The target is an ERCC4 domain-containing protein from Anaerotignum.

Target sequence: MIYVDTREKKNEHIIRYFEKNGICYERKKLDVCDYTSGTGVWIERKQNLLELAGNITKENGRRIKAEFERVPPESTVYVLIEEKISCLEDVQNWSSKHSKLFGATLYRYMVSYQKRHNLKYIFCHKNSTGRIIAELLGERMR

Starting minibinder, the first template: QLSDEEAIERFKKVFLEAQSTREVLRVLGIPGTEPFTEADYLQEFVNSPELSPKARKIIEENVEIQREVEEDEQ

Modelled complex:
Amino acid sequence: MIYVDTREKKNEHIIRYFEKNGICYERKKLDVCDYTSGTGVWIERKQNLLELAGNITKENGRRIKAEFERVPPESTVYVLIEEKISCLEDVQNWSSKHSKLFGATLYRYMVSYQKRHNLKYIFCHKNSTGRIIAELLGERMR
Amino acid sequence: QLSDEEAIERFKKVFLEAQSTREVLRVLGIPGTEPFTEADYLQEFVNSPELSPKARKIIEENVEIQREVEEDEQ
Repeated sequence: MIYVDTREKKNEHIIRYFEKNGICYERKKLDVCDYTSGTGVWIERKQNLLELAGNITKENGRRIKAEFERVPPESTVYVLIEEKISCLEDVQNWSSKHSKLFGATLYRYMVSYQKRHNLKYIFCHKNSTGRIIAELLGERMR
Repeated sequence: QLSDEEAIERFKKVFLEAQSTREVLRVLGIPGTEPFTEADYLQEFVNSPELSPKARKIIEENVEIQREVEEDEQ
């Protein structure tokens, strides 16, 4: 059973994947993250790097840090980013005219966050998001 | 004399190189490099009187995030 946070938006492609593949899911208000199955794995979805860049401002960073601290001990967090890049190192070349944050800055933040937490950033195309969530949570069609 | 866009691009190059430059200086044992951080190195660029207020604000935001990263790693 995959629990989908009731506040998660623009995730129809993920839900369609679950339904098409017989993956059981339930909408539930989660204390942290967007997806879990109760196995100590938690998934936070970002629609792109611009969303992530907006989260790391000093004001938002305190809120996000407090939210992360509510993740149960020994949990693994995946931050799944629907962005067309192949690896974390490629974030260095990212830019957006809608953000003052440079790719190098964002990259160094992300590398540091992985080192300090039991957390990994994963990049994927939107058409793969539902599959990757199911795989990370250990939920497969039977 | 530099446009805001040119100043930002120059900073981006300095920012990408800051870690390796500082690490080389630290490994070589050059005086004045400790407790010098990447954010300290970048702050000197921010303090340049040539920057327009707009370019300075953009660059400062990135240096502040770098400093927060360094502080959190302590």

Every structure and binding outcome here is computed, and none is measured.

## Candidate 1

The binder's helix 3 takes p.Lys57Ala and p.Asp72Thr. Lys57 sits near the like-charged target Lys100, and Asp72 forms a salt bridge with target Arg116. Predicted binding stays about level, so the template is unchanged. Ala57 only grazes Lys100, while Thr72 meets Arg116 through packing and a backbone hydrogen bond. Reduced repulsion may offset the lost bridge.

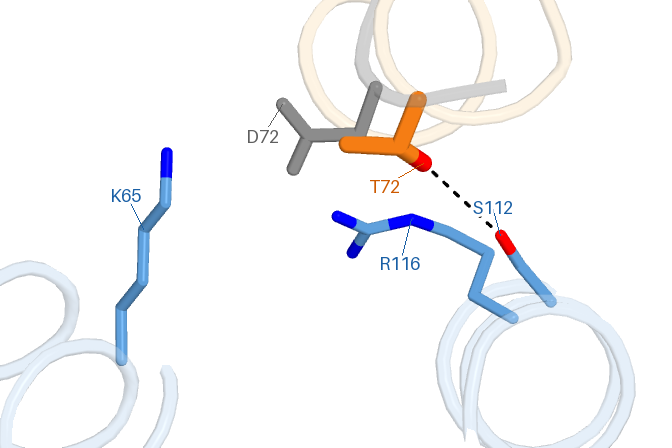
Swap p.Asp72Thr beside target Lys65, Ser112 and Arg116, with the old side chain gray, the new one orange and target residues blue. Throughout, dashed lines are the polar contacts of just the one model drawn; a bond that most other predictions lack is treated as absent in the text.

## Candidate 2

The swaps are p.Lys12Gln in helix 1 and p.Asn62Phe in helix 3. Lys12 rests on target Phe102. Asn62 hydrogen-bonds to target Thr105 and the backbone of Lys100 and Phe102, and also touches Leu101. This binder is predicted to fall far below the template. It has no reliable pose, plausibly because phenylalanine cannot replace those hydrogen bonds.

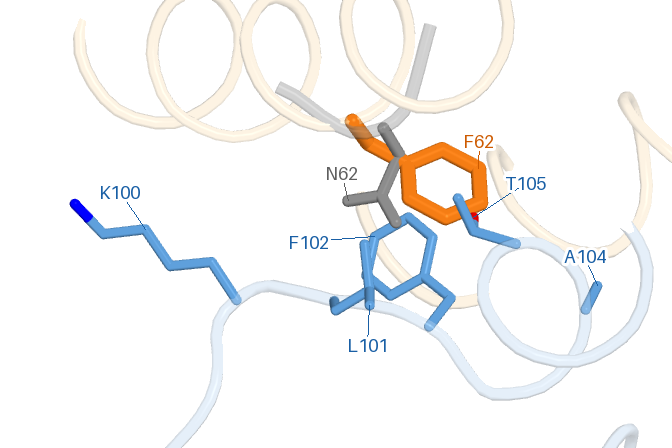
Swap p.Asn62Phe, overlaid on the earlier pose, with target Lys100, Leu101, Phe102, Ala104 and Thr105.

## Candidate 3

Helix 3 takes p.Glu64Leu and p.Glu73Leu. Glu64 forms a salt bridge with target Lys58, and Glu73 hydrogen-bonds to target Ser112. With both leucines in place, the binder is predicted to underperform the template. Its placement is uncertain, perhaps because leucine supports neither polar interaction.

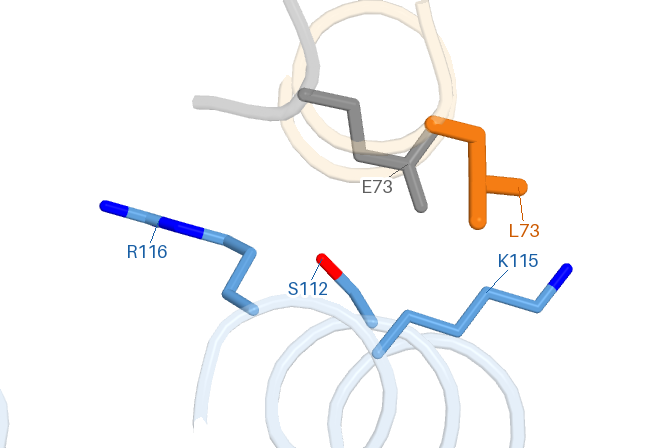
Swap p.Glu73Leu with target Ser112, Lys115 and Arg116.

## Candidate 4

Here p.Asn62Phe comes with p.Gln66Val. Asn62 holds the target's Lys100–Phe102 loop, while Gln66, a turn further along, grazes target Arg108. Computed binding stays roughly put, and neither swap is kept. The pose is different: Phe62 lies against target Asn60 and Val66 brushes target Tyr109. The tie probably reflects this alternative arrangement rather than a fit for phenylalanine at the original site.

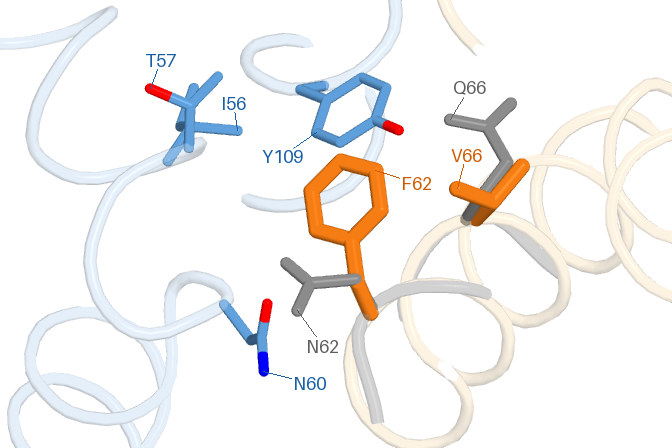
Swaps p.Asn62Phe and p.Gln66Val, with the old binder overlaid on the new pose, beside target Ile56, Thr57, Asn60 and Tyr109.

## Candidate 5

The lone swap p.Lys12Pro replaces a helix 1 contact with target Phe102. This binder is predicted to outbind the template by a wide margin, and replaces it. Pro12 still touches Phe102, now joined by binder Ile59. Target Arg108 gains a salt bridge to binder Glu73 and a like-charged neighbor in binder Arg22, but loses its backbone hydrogen bond with binder Phe15. Binder Glu61 stops packing against target Lys100. Proline usually strains helices, but here its compact ring may seat the binder better around Phe102.

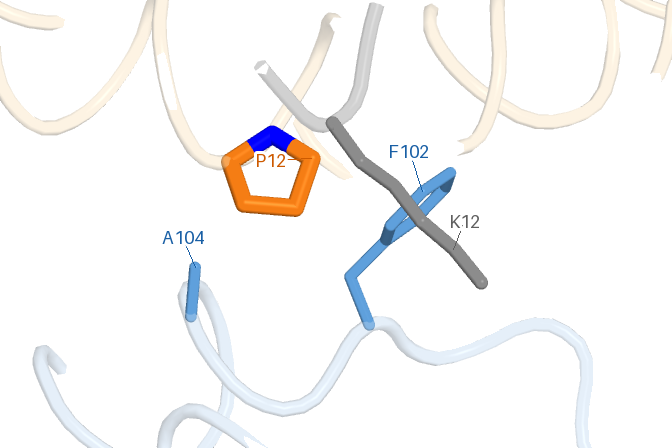
Swap p.Lys12Pro with target Phe102 and Ala104.

## Candidate 6

In helix 3, p.Ile59Gln changes another residue lying against target Phe102. With it in place, the binder is expected to underperform the template badly. No dependable pose emerges, suggesting that the aromatic ring needs a nonpolar neighbor here.

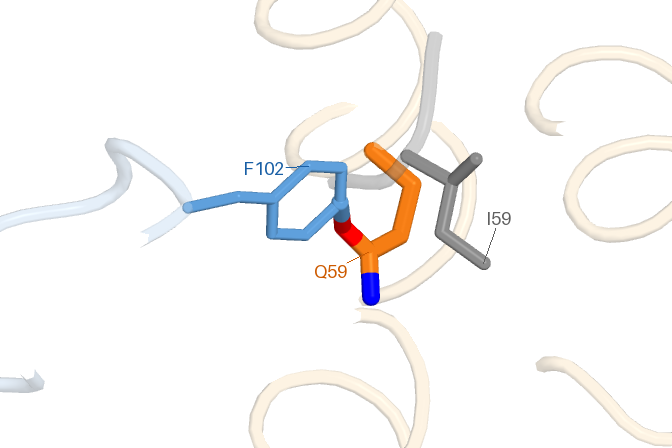
Swap p.Ile59Gln with target Phe102.

## Candidate 7

This candidate combines p.Glu38Thr and p.Asn62Phe. Glu38, in helix 2, forms a salt bridge with target Arg108, and Asn62 bonds to the target loop. Predicted binding drops steeply. The binder finds no settled position, possibly because both polar anchors go at once.

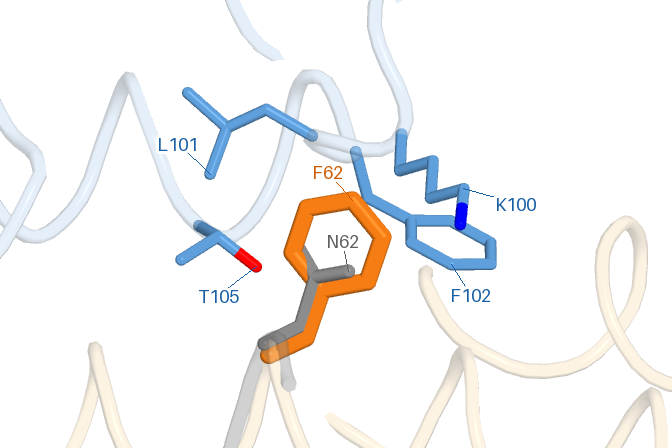
Swap p.Asn62Phe, overlaid on the earlier pose, with target Lys100, Leu101, Phe102 and Thr105.

## Candidate 8

On its own, p.Asn62Thr replaces the amide that bonds to the target's loop backbone and Thr105. This binder is predicted to trail the template by far. Its pose is unresolved. Threonine is polar too, but is probably too short to reproduce the amide's hydrogen bonds.

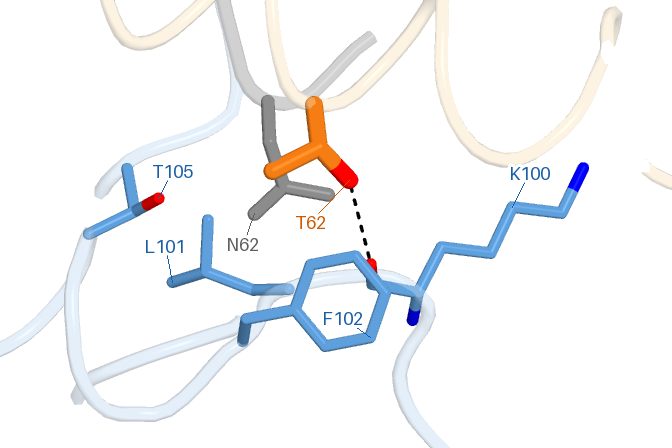
Swap p.Asn62Thr with target Lys100, Leu101, Phe102 and Thr105.

## Candidate 9

The swap p.Gln19Met alters a helix 1 residue without lasting target contact. With methionine in place, the modelled binder underperforms the template. Met19 is equally unengaged, but target Arg108 loses its bridge to binder Glu38 and its proximity to binder Arg22. The cost may therefore be indirect.

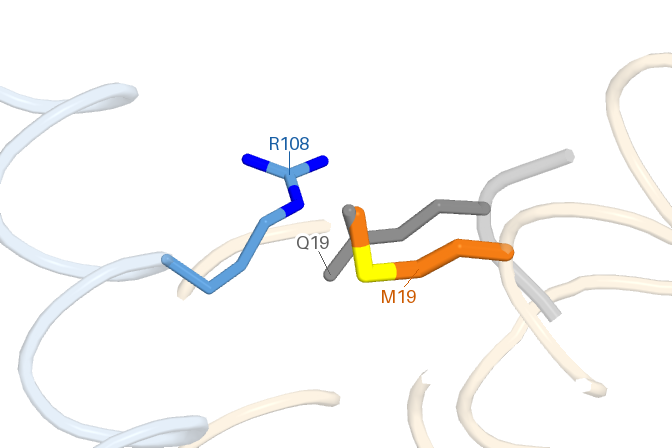
Swap p.Gln19Met with target Arg108.

## Candidate 10

Helix 1 takes p.Lys13Glu and p.Phe15Met. Lys13 has no regular target partner, while Phe15 lies against target Ala104, Thr105 and Arg108. Predicted binding goes up, and both swaps enter the template. Met15 retains Ala104 and Thr105, and Glu13 stays off the interface. Flexible methionine may fit better, or the added negative charge may suit this basic surface; the effects cannot be separated.

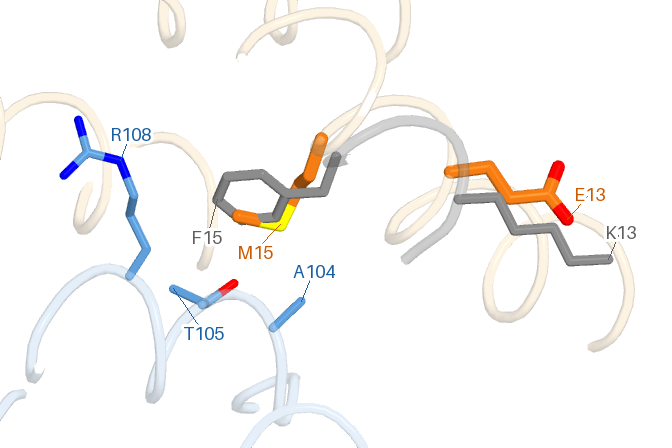
Swaps p.Phe15Met and p.Lys13Glu with target Ala104, Thr105 and Arg108.

## Candidate 11

Helix 3 takes p.Pro53Glu and p.Val69Ile. Pro53 makes no consistent contact, and Val69 rests on target Tyr109. The binder is predicted to greatly underperform the template. Glu53 stays unengaged, Ile69 touches target Arg108 as well as Tyr109, and binder Ile58 reaches target Phe102. These contacts do not explain the decline.

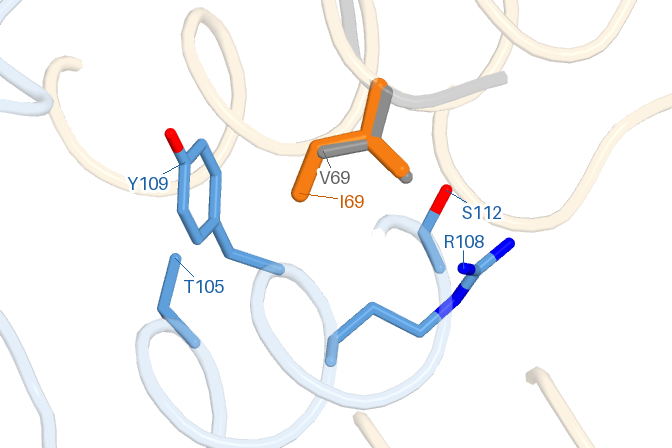
Swap p.Val69Ile with target Thr105, Arg108, Tyr109 and Ser112.

## Candidate 12

The swaps are p.Arg22Tyr in helix 1 and p.Glu73Thr in helix 3. Arg22 sits near target Arg108, while Glu73 bridges to that arginine, hydrogen-bonds to target Ser112 and touches target Arg116. With both in place, the binder falls far below the template in the prediction. Tyr22 finds no steady partner, Thr73 merely brushes Ser112 and Arg116, and binder Glu61 loses a salt bridge to target Lys100. The lost bridges likely outweigh any relief from repulsion.

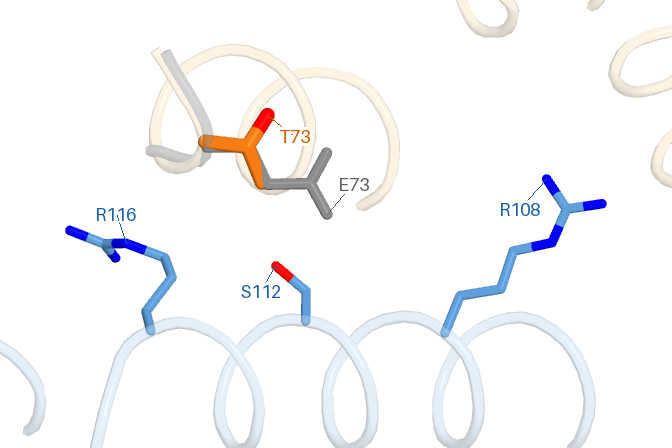
Swap p.Glu73Thr with target Arg108, Ser112 and Arg116.

## Candidate 13

In helix 3, p.Glu61Pro replaces the acid paired with target Lys100. Computed binding hardly moves, and the template stands. Pro61 only skims Lys100, while binder Asp72 gains packing against target Arg116. The bridge from position 61 appears dispensable.

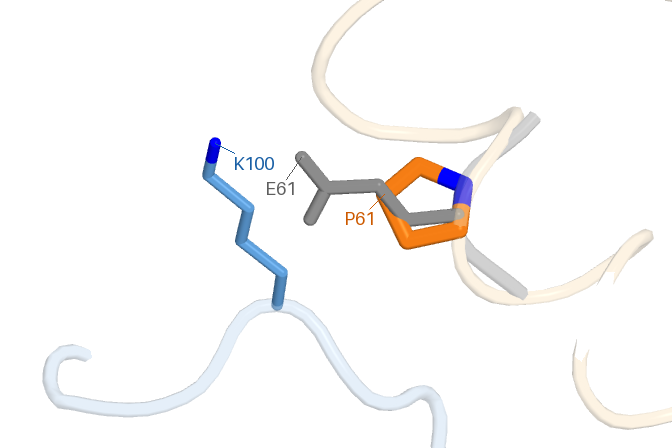
Swap p.Glu61Pro with target Lys100.

## Candidate 14

The swaps are p.Gln19Glu in helix 1 and p.Pro35Gly in a loop. Gln19 now grazes target Arg108, and Pro35 has no stable contact. This binder is predicted to lag far behind the template. Glu19 does gain a salt bridge to Arg108, so the contacts leave the loss unexplained. Gly35, still unengaged, might loosen the binder's fold.

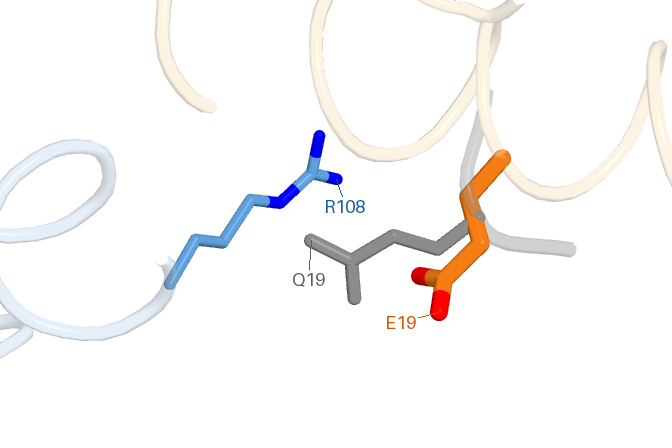
Swap p.Gln19Glu with target Arg108.

## Candidate 15

Here p.Asn62Phe accompanies p.Val69Leu. Asn62 bonds to the target loop, and Val69 touches target Tyr109. With these in place, the binder is expected to do far worse than the template. No trustworthy pose results. Losing Asn62's hydrogen bonds is a likely cause, though the larger Leu69 may contribute.

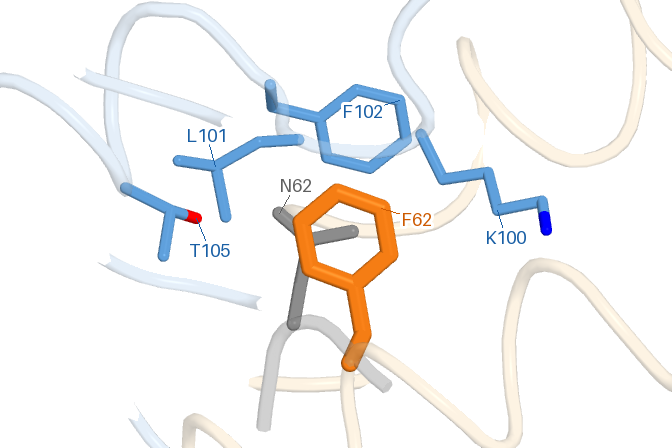
Swap p.Asn62Phe with target Lys100, Leu101, Phe102 and Thr105.

## Candidate 16

Near the end of helix 3, p.Glu73Trp replaces the partner of target Arg108, Ser112 and Arg116. Predicted binding goes down sharply. Trp73 scarcely reaches Ser112, although binder Met15 and Gln66 pick up contacts with Arg108. These apparently cannot replace the glutamate's salt bridge and hydrogen bond.

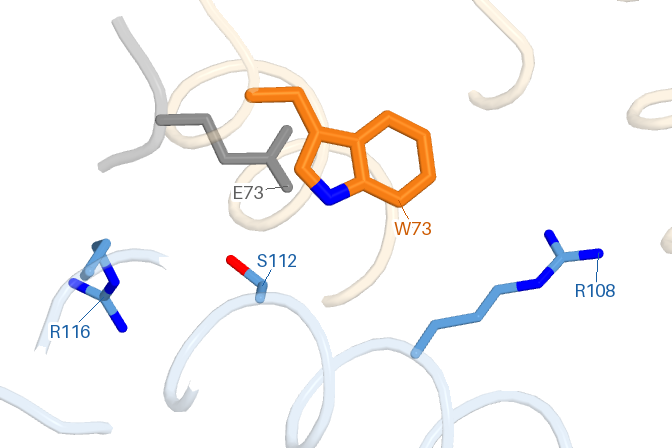
Swap p.Glu73Trp with target Arg108, Ser112 and Arg116.

## Candidate 17

This candidate combines p.Ile8Phe and p.Glu61Lys. Ile8, in helix 1, touches target Phe102, and Glu61 bridges to target Lys100. The binder is predicted to outbind the template, and takes its place. Phe8 stays on Phe102, while Lys61 hydrogen-bonds to target Asn60 and the backbone of target Thr57. Binder Ile65 gains target Ile56 and Asn60, and binder Glu68 also reaches Asn60. Aromatic packing, the broader interface or both may account for the gain.

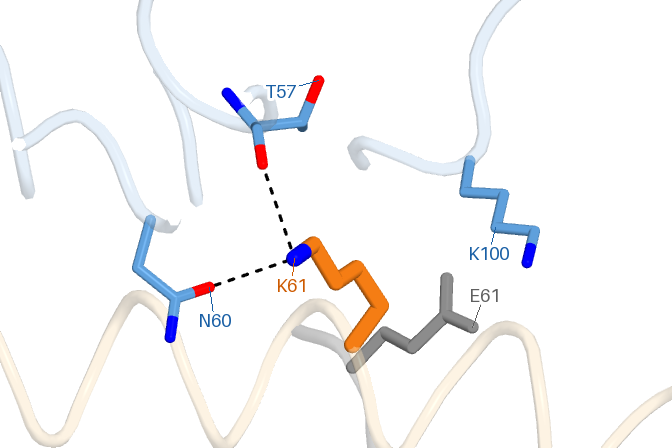
Swap p.Glu61Lys with target Thr57, Asn60 and Lys100.

## Candidate 18

The swaps are p.Glu38Asp and p.Gln66Trp. Glu38 bridges to target Arg108, which Gln66 only brushes. With both in place, the modelled binder heavily underperforms the template. The pose shifts: Asp38 disengages, Trp66 meets target Thr105 and Arg108, and target Phe102 trades binder Phe8, Phe11 and Pro12 for Val24, Leu25 and Leu28. The shorter acid or the bulky indole may be responsible.

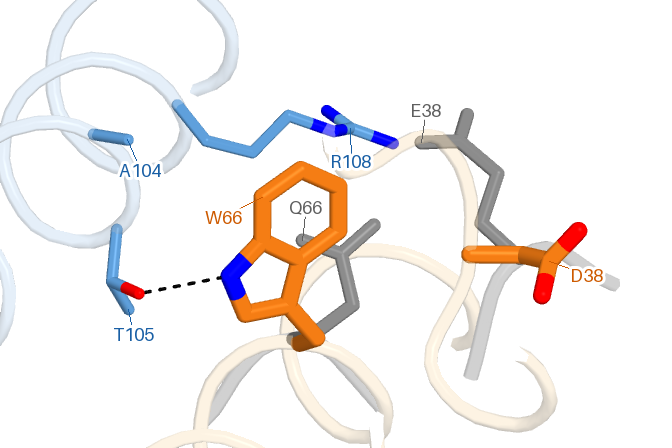
Swaps p.Gln66Trp and p.Glu38Asp with target Ala104, Thr105 and Arg108.

## Candidate 19

Here p.Phe11Glu comes with p.Lys57Gln. Phe11, in helix 1, lies against target Phe102, and Lys57 is near target Lys100. Predicted binding falls a long way. In a shifted pose, Gln57 grazes Lys100, while binder Phe8, Glu11 and Pro12 leave Phe102 to binder Met15, Gln19 and Ile58. A charge at position 11 probably disrupts the nonpolar cluster.

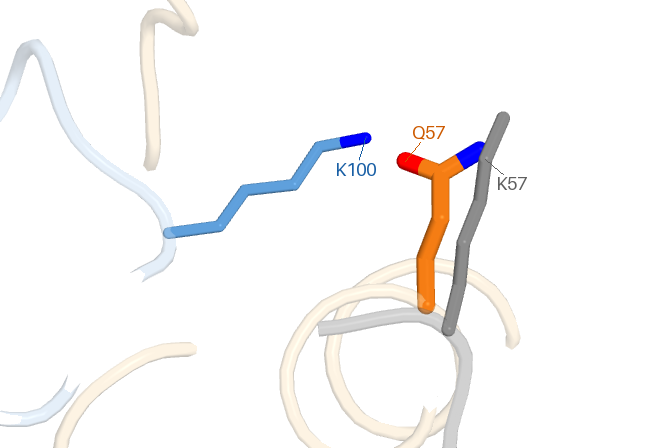
Swap p.Lys57Gln with target Lys100.

## What this target wants

Candidate 17 is the best design overall, predicted to bind far better than the start. It carries p.Ile8Phe, p.Lys12Pro, p.Lys13Glu, p.Phe15Met and p.Glu61Lys.

Final sequence: QLSDEEAFERFPEVMLEAQSTREVLRVLGIPGTEPFTEADYLQEFVNSPELSPKARKIIEKNVEIQREVEEDEQ

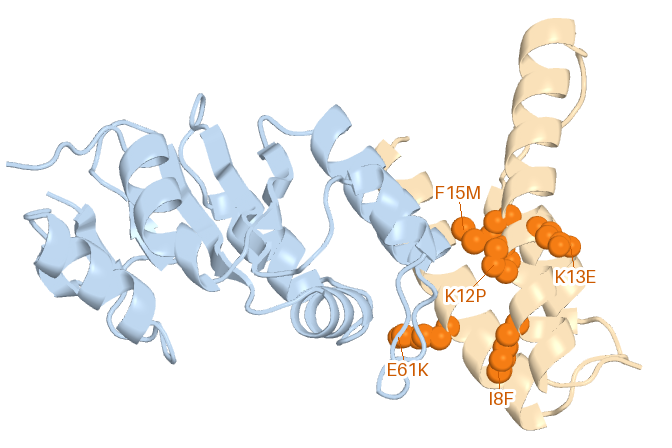
The final complex, with the target pale blue, the binder pale orange and side chains that differ from the start as orange spheres.

The predictions favor nonpolar side chains around target Phe102, supplied by binder Phe8, Phe11, Pro12 and Ile59. Of all the retained swaps, only the proline shows its benefit alone. Binder Met15 covers target Ala104 and Thr105, and binder Val69 rests on target Tyr109.

Among polar contacts, they favor asparagine at binder position 62 for the target loop's backbone, and glutamates at 38 and 73 for target Arg108. Binder Lys61 and Ile65 extend the interface toward target Asn60.

They argue against polar residues at 11 or 59, and against replacing Asn62 or Glu73. Changes at 38 and larger residues at 69 also fare poorly, though only paired swaps test them. An added salt bridge or a removed like-charge pair does not guarantee better predicted binding.